# Nanobody design against a methylated-DNA methyltransferase

The target is methylated-DNA-(protein)-cysteine S-methyltransferase from Saccharophagus degradans.

Target sequence: MSKDAIYIALAQIPQGKVVSYGELGRRAGLANAGRYVGTTLKQLPPNTQLPWHRVVNSKRELSFPEGSECHVRQRRRLEAEGIVFINGRIDKSNFIN

Starting nanobody, numbered sequentially along the chain: QVQLQESGGGLVQAGGSLTLSCAVSGLTSSNNVMGWFRQAPGKEREFVAAISSSDGSTYYTDSVKGRFTISRDNAKNTVFLQMNSLKPEDTAVYYCAATSSPLYFNVNVELDYRYWGQGTQVTVSS

The two are predicted to dock like this:
């Protein structure tokens, strides 16, 4: 039930915009659920069409270690959507609060 | 260091069959995804097929379903693409691709794959 609500909210995040884990949880009707959102996103199957790459931390940074496959993958996807990183951070104009 | 080497490409008549191989070295993760992409002249590279090591699940683009089969030889660390009922539109350079970290991953998205081979040419004549 809560997992489906996260997926529905995630599907609605538009191209070129990002949201924090906590904010995605709030849009799914869950308070203080940023950790649960992160755990839920790890469970996405490898054929998912859901835009998991549009979820970032509250400082507008990617949560994965720099240089890791996941960090590079997420950065590439966001850059393909026109997002620019400055010192590892996405501009507030691309961030949904 | 992960390296991928394709082989088995060549010229084949329409309706024929061909088997591509991808020899993999240095891929130490037990949870990986390997796939095939292709690029026809003047077109963008497109997904063909993928196989997950974790559960053996296979994925195919619609235009090859029923004609192509992806498989993995655990003993040889080799991935195969069996291509049957070949058509001229299958003519392309075929690339082997892999990731050792398939979390937050879509098999269809070439940007999600970290490791790539050099490609092997497949030409299907009418």
């Amino acid at each position: 039930m809560s997992k489906d609500a996260i997926y529905i909210a995630l599907a609605q995040i538009p191209q070129g915009k990002v949201v924090s884990y906590g904010e995605l949880g709030r849009r799914a009707g869950l308070a203080n659920a940023g950790r649960y959102v992160g755990t839920t996103l790890k469970q996405l199957p490898p054929n998912t069409q859901l835009p998991w790459h549009r979820v970032v931390n509250s400082k507008r940074e990617l949560s994965f270690p720099e240089g890791s496959e996941c960090h590079v993958r997420q950065r590439r996807r966001l850059e393909a959507e026109g997002i620019v990183f400055i010192n590892g951070r996405i501009d507030k104009s691309n961030f949904i609060n | 260091q992960v390296q991928l080497q394709e082989s088995g490409g060549g010229l084949v008549q329409a309706g024929g069959s061909l088997t591509l191989s991808c020899a993999v070295s240095g891929l130490t993760s037990s949870n990986n995804v390997m796939g095939w992409f292709r690029q026809a002249p003047g077109k963008e590279r497109e997904f063909v097929a993928a196989i997950s090591s974790s559960d053996g699940s296979t994925y195919y683009t619609d235009s090859v379903k029923g004609r192509f089969t992806i498989s993995r030889d655990n003993a040889k660390n080799t991935v195969f693409l069996q291509m049957n009922s070949l058509k001229p539109e299958d003519t392309a350079v075929y690339y082997c691709a892999a990731t050792s970290s398939p979390l937050y991953f879509n098999v269809n998205v070439e940007l999600d794959y970290r490791y790539w081979g050099q490609g092997t040419q497949v030409t299907v004549s009418s």

All structures here are modelled, and every effect on binding is a prediction drawn from them, not a measurement.

## Step 1. F105H and D112Y

In the binder's CDR3, F105 and D112 both rest against the target's helical R73, and D112 forms a salt bridge with target R77. Carrying F105H and D112Y, the binder is predicted to bind far worse than the parent (the best design so far). No reliable pose emerges. Losing the salt bridge may matter, but the edits cannot be separated.

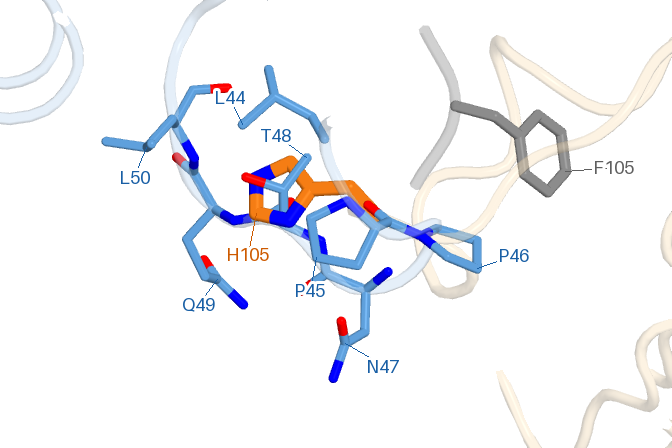
F105H overlaid on the parent's pose near target P46, N47 and T48, with the old side chain gray, the new orange and the target blue. The close-ups each come from a single predicted structure, whose polar contacts are dashed; the discussion ignores those that don't recur across predictions.

## Step 2. F105M and N106T

Binder F105 lies against target R73, while N106 hydrogen-bonds to the backbone of target loop residue T48. In the modelled complex, the F105M/N106T variant is predicted to bind more favorably than the parent, and it becomes the new parent. M105 keeps the R73 contact, and binder Y104 gains a backbone hydrogen bond to R73. T106 bonds to both T48 and R77, so its hydroxyl may help by linking the target's loop and helix.

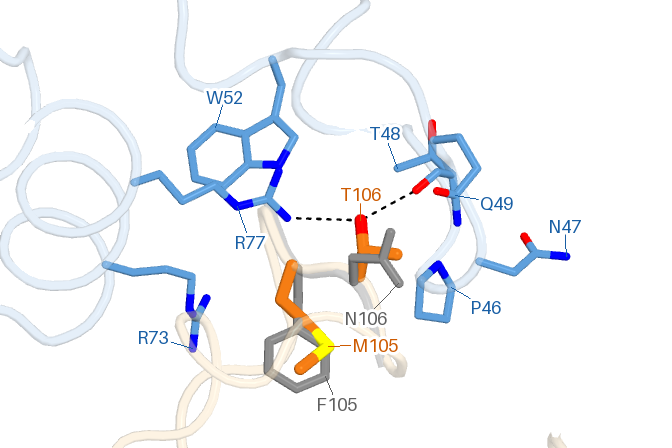
F105M and N106T beside target T48, R73 and R77.

## Step 3. Y104K and T106Y

Binder Y104 nestles among target L41, K42, W52 and F64, while T106 links T48 and R77. The Y104K/T106Y variant is expected to lose much of its affinity. Its placement is uncertain. Lysine probably suits the largely hydrophobic pocket poorly, and tyrosine may be too bulky at 106.

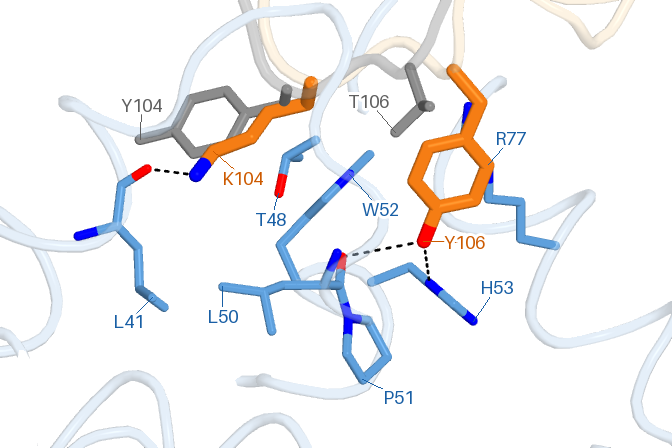
Y104K and T106Y near target L41, T48, W52 and R77.

## Step 4. T99I and D112L

Binder T99 hydrogen-bonds to target E69 and R73, and D112 pairs with R77. Carrying T99I and D112L, the binder is severely impaired in predicted binding. The model finds no convincing arrangement, plausibly because neither hydrocarbon side chain can replace polar bonds to this charged helix.

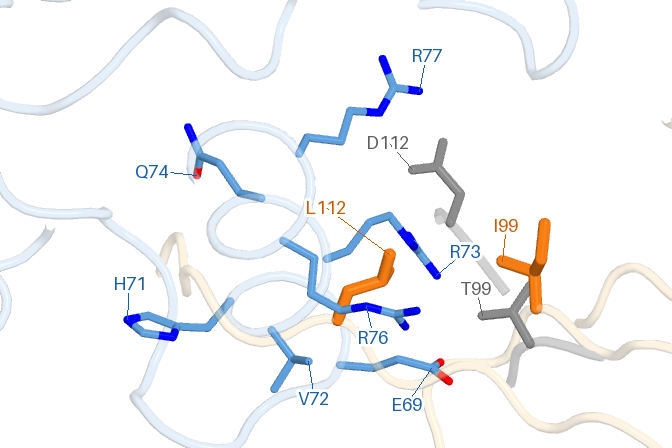
T99I and D112L overlaid on the parent's pose near target E69, R73 and R77.

## Step 5. L103P and Y104P

Binder L103 touches target K42, Y104 fills the pocket, and both backbones bond to target R73. In complex with the target, the L103P/Y104P variant is computed to bind less favorably than the parent. The pose shifts: P104 sits against R73, P103 only grazes it, and binder T99 loses its hydrogen bonds. New backbone bonds from binder S100 and P102 to R73 apparently cannot make up for these losses and the missing aromatic ring.

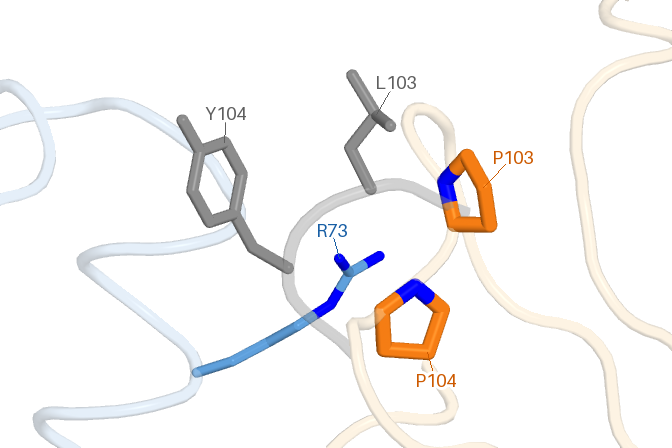
L103P and Y104P beside target R73, with the parent overlaid on the new pose.

## Step 6. Y104W

This edit enlarges the binder ring that sits among target L41, K42, W52 and F64. The Y104W variant is predicted to lose affinity sharply. Tryptophan keeps those contacts and reaches target C70, while binder L103 loses touch with K42. These small changes do not explain so large a drop, though the bigger ring may fit with strain.

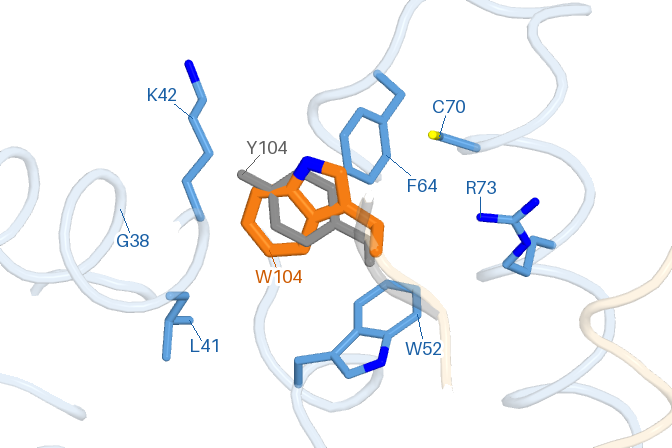
Y104W among target L41, K42, W52, F64 and C70.

## Step 7. M105E

Binder M105 leans on target R73. Carrying M105E, the binder is greatly weakened in predicted binding and has no dependable pose. Although glutamate could in principle pair with arginine, this position seems to need nonpolar contact instead.

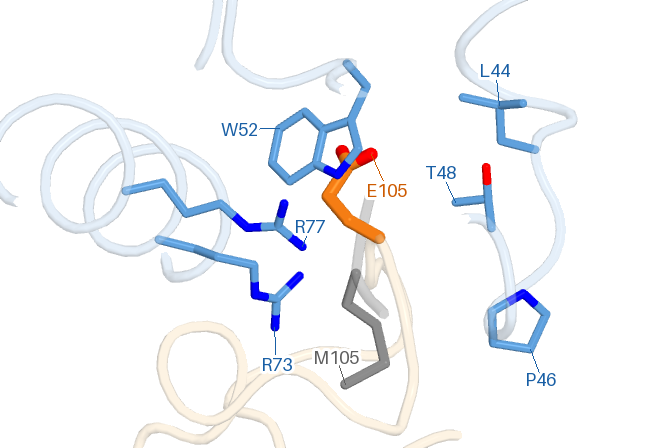
M105E overlaid on the parent's pose near target W52, R73 and R77.

## Step 8. S100K and S101Q

Binder S100 bonds to target E69 through side chain and backbone, and S101 bonds through its backbone to E69 and R73. In simulations, the S100K/S101Q variant is predicted to bind far less favorably than the parent. With no trustworthy pose, the cause remains open, but placing lysine near E69 is evidently no guarantee of a gain.

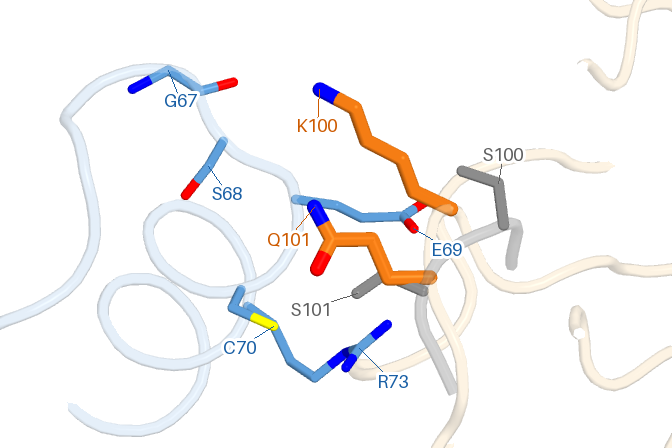
S100K and S101Q overlaid on the parent's pose near target E69 and R73.

## Step 9. L103Q and R114M

Binder L103 contacts target K42 and R73, and R114 lies against target E69. The L103Q/R114M variant is expected to gain affinity and is carried forward. Q103 preserves the old contacts, and M114 touches target V72 as well as E69. Binder Y104 now reaches C70, and Y113 gains a backbone bond to target R76. Extra nonpolar contact and less positive charge near the target's arginines may help, though neither edit is tested alone.

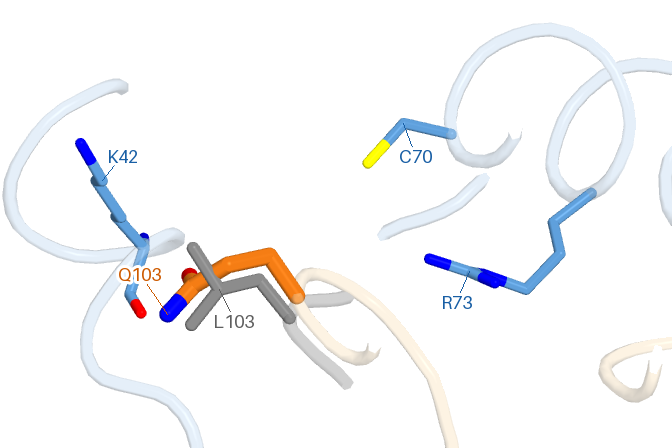
L103Q beside target K42, C70 and R73.

## Step 10. Y59H and S100R

Y59, in the binder's CDR2, only brushes target P46 and N47, while S100 bonds to E69. Carrying Y59H and S100R, the binder is essentially unchanged in predicted binding, and the parent stays. H59 remains peripheral. R100 keeps the backbone bond and trades the side-chain bond for packing on E69, suggesting that the serine hydroxyl is dispensable.

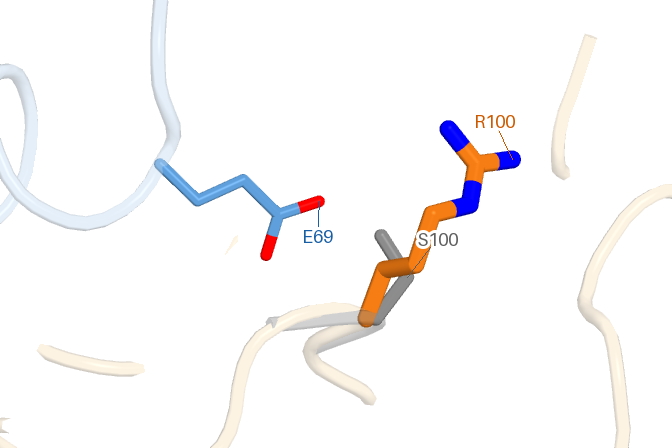
S100R beside target E69.

## Step 11. T106G and L111D

Binder T106 touches target N47 and bonds to T48 and R77, while the L111 backbone bonds to R76. In the modelled complex, the T106G/L111D variant is expected to bind much less favorably than the parent. D111 gains a salt bridge with R76, but G106 loses threonine's bonds, and binder V107 slips from target P46 to N47. The new charge pair probably cannot offset a looser loop.

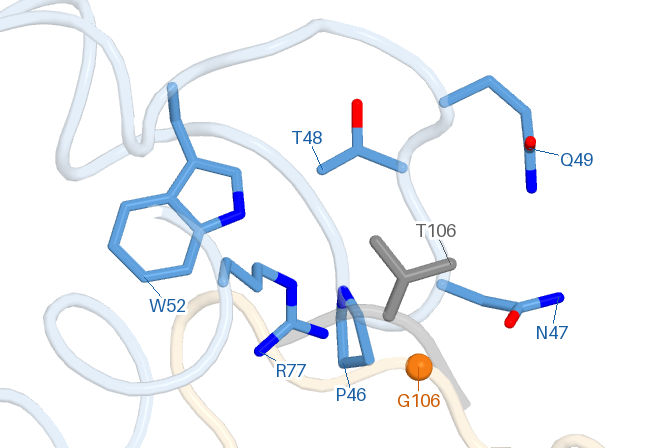
T106G near target P46, N47, T48 and R77.

## Step 12. T99D and D112Q

Binder T99 bonds to target E69 and R73, and D112 supplies the charge opposite R77. The T99D/D112Q variant is predicted to suffer a large loss of affinity. No credible pose results. Polarity alone seems insufficient: aspartate at 99 may repel E69, and neutral glutamine cannot form the salt bridge.

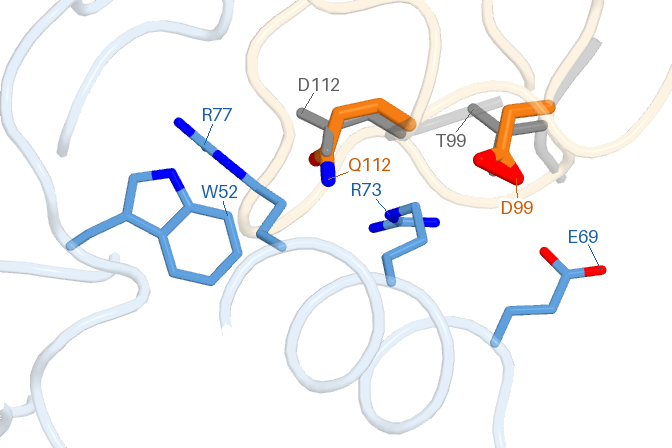
T99D and D112Q near target E69, R73 and R77.

## Step 13. S101M

Binder S101 rests on target E69, with backbone bonds to E69 and R73. Carrying S101M, the binder roughly matches the parent in predicted binding, and the edit is not kept. Methionine retains these contacts, while the backbone around binder 105–107 exchanges its bond to target P46 for bonds to N47 and T48. The tolerance probably reflects bonding through the main chain at 101.

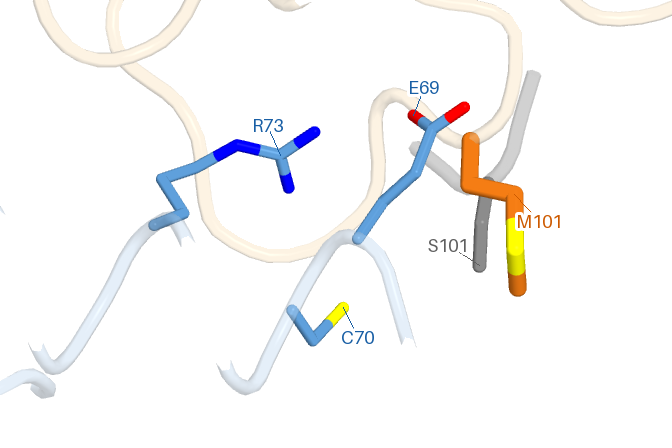
S101M beside target E69, C70 and R73.

## Step 14. M105F

Binder M105, which lies against target R73, reverts to the starting phenylalanine. In complex with the target, the M105F variant is computed to bind more favorably than the parent, and it takes the parent's place. The contact partner is unchanged, but a flat aromatic ring may stack better against arginine. This also hints that N106T drove the gain in step 2, albeit in a different background.

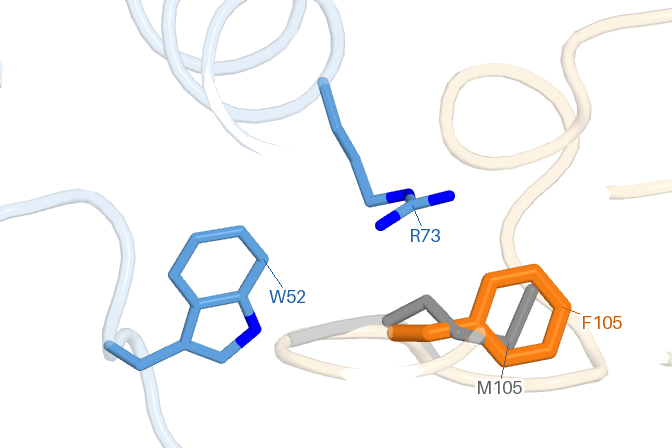
M105F beside target W52 and R73.

## Step 15. Y104W and V109S

Binder Y104 occupies the pocket, now including target C70, and V109 rests on target R77. The Y104W/V109S variant is expected to lose a great deal of affinity. W104 keeps tyrosine's contacts, while S109 scarcely reaches R77. Since Y104W alone was already costly, the share due to V109S is unknown.

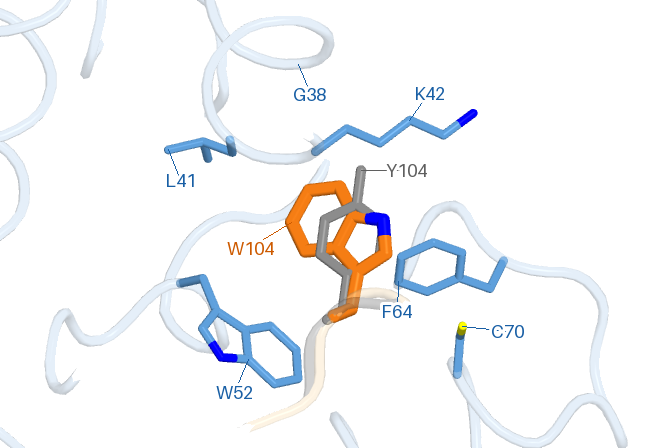
Y104W among target L41, K42, W52, F64 and C70.

## Step 16. V109A and Y113R

Binder V109 contacts target R77, and the Y113 backbone bonds to R76. Carrying V109A and Y113R, the binder is heavily impaired in predicted binding. Its position cannot be settled. Alanine offers less packing surface, and the added arginine may be repelled by the target's own.

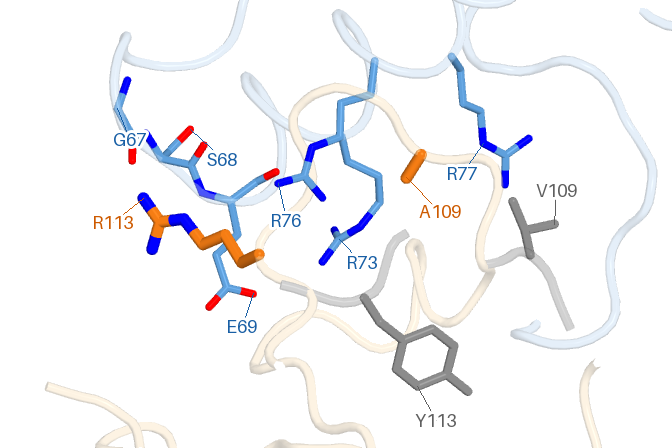
V109A and Y113R overlaid on the parent's pose near target R73, R76 and R77.

## Step 17. Y59L and F105L

Binder Y59 just grazes target P46, and F105 lies against R73. In simulations, the Y59L/F105L variant is predicted to bind far less favorably than the parent. L59 stays marginal, while L105 leaves R73 and bonds through its backbone to target N47. Binder Y104 also loses its bond to R73. Branched leucine may cover the arginine less well than phenylalanine or methionine, though Y59L could contribute.

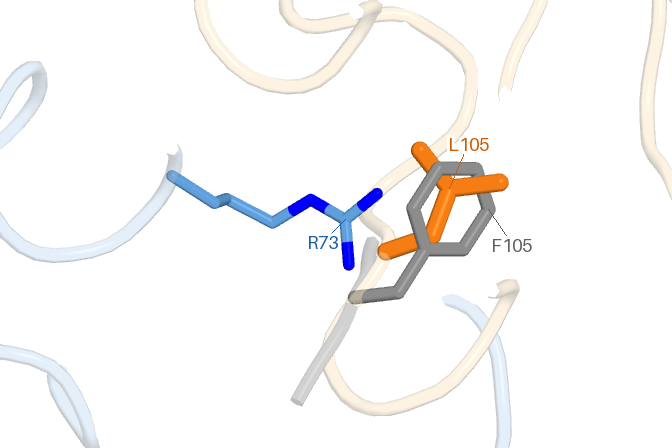
F105L beside target R73.

## What the predictions favor

The best design comes from step 14 and differs from the start by L103Q, N106T and R114M. It is predicted to bind far better than the start, with a confidently modelled interface.

Final sequence: QVQLQESGGGLVQAGGSLTLSCAVSGLTSSNNVMGWFRQAPGKEREFVAAISSSDGSTYYTDSVKGRFTISRDNAKNTVFLQMNSLKPEDTAVYYCAATSSPQYFTVNVELDYMYWGQGTQVTVSS

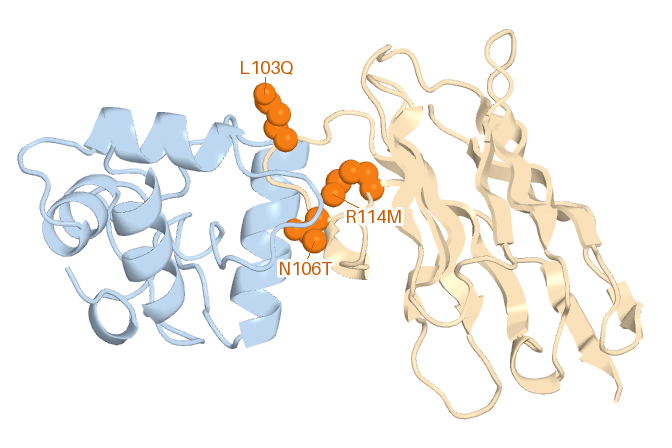
The final complex, with the target pale blue, the binder pale orange and side chains that differ from the start as orange spheres.

CDR3 carries the interface, gripping the target's E69–R77 helical stretch, the pocket at W52 and the P46–T48 loop. The predictions favor tyrosine at binder 104 for the pocket and phenylalanine at 105 against target R73. They also favor small hydroxyl-bearing residues at 99 and 106 and aspartate at 112 opposite target R77, although this evidence comes from paired edits. Binder Q103 and M114 are favored together, and the valines at 107 and 109 pack against target P46 and R77.

Binder positions 100 and 101 bond largely through the backbone and accept some longer side chains, though not lysine and glutamine together. The predictions disfavor tryptophan at 104, glutamate at 105, paired prolines at 103 and 104, and combinations that remove the polar bonds at 99, 106 or 112. An added contact, even a salt bridge, does not ensure better predicted binding.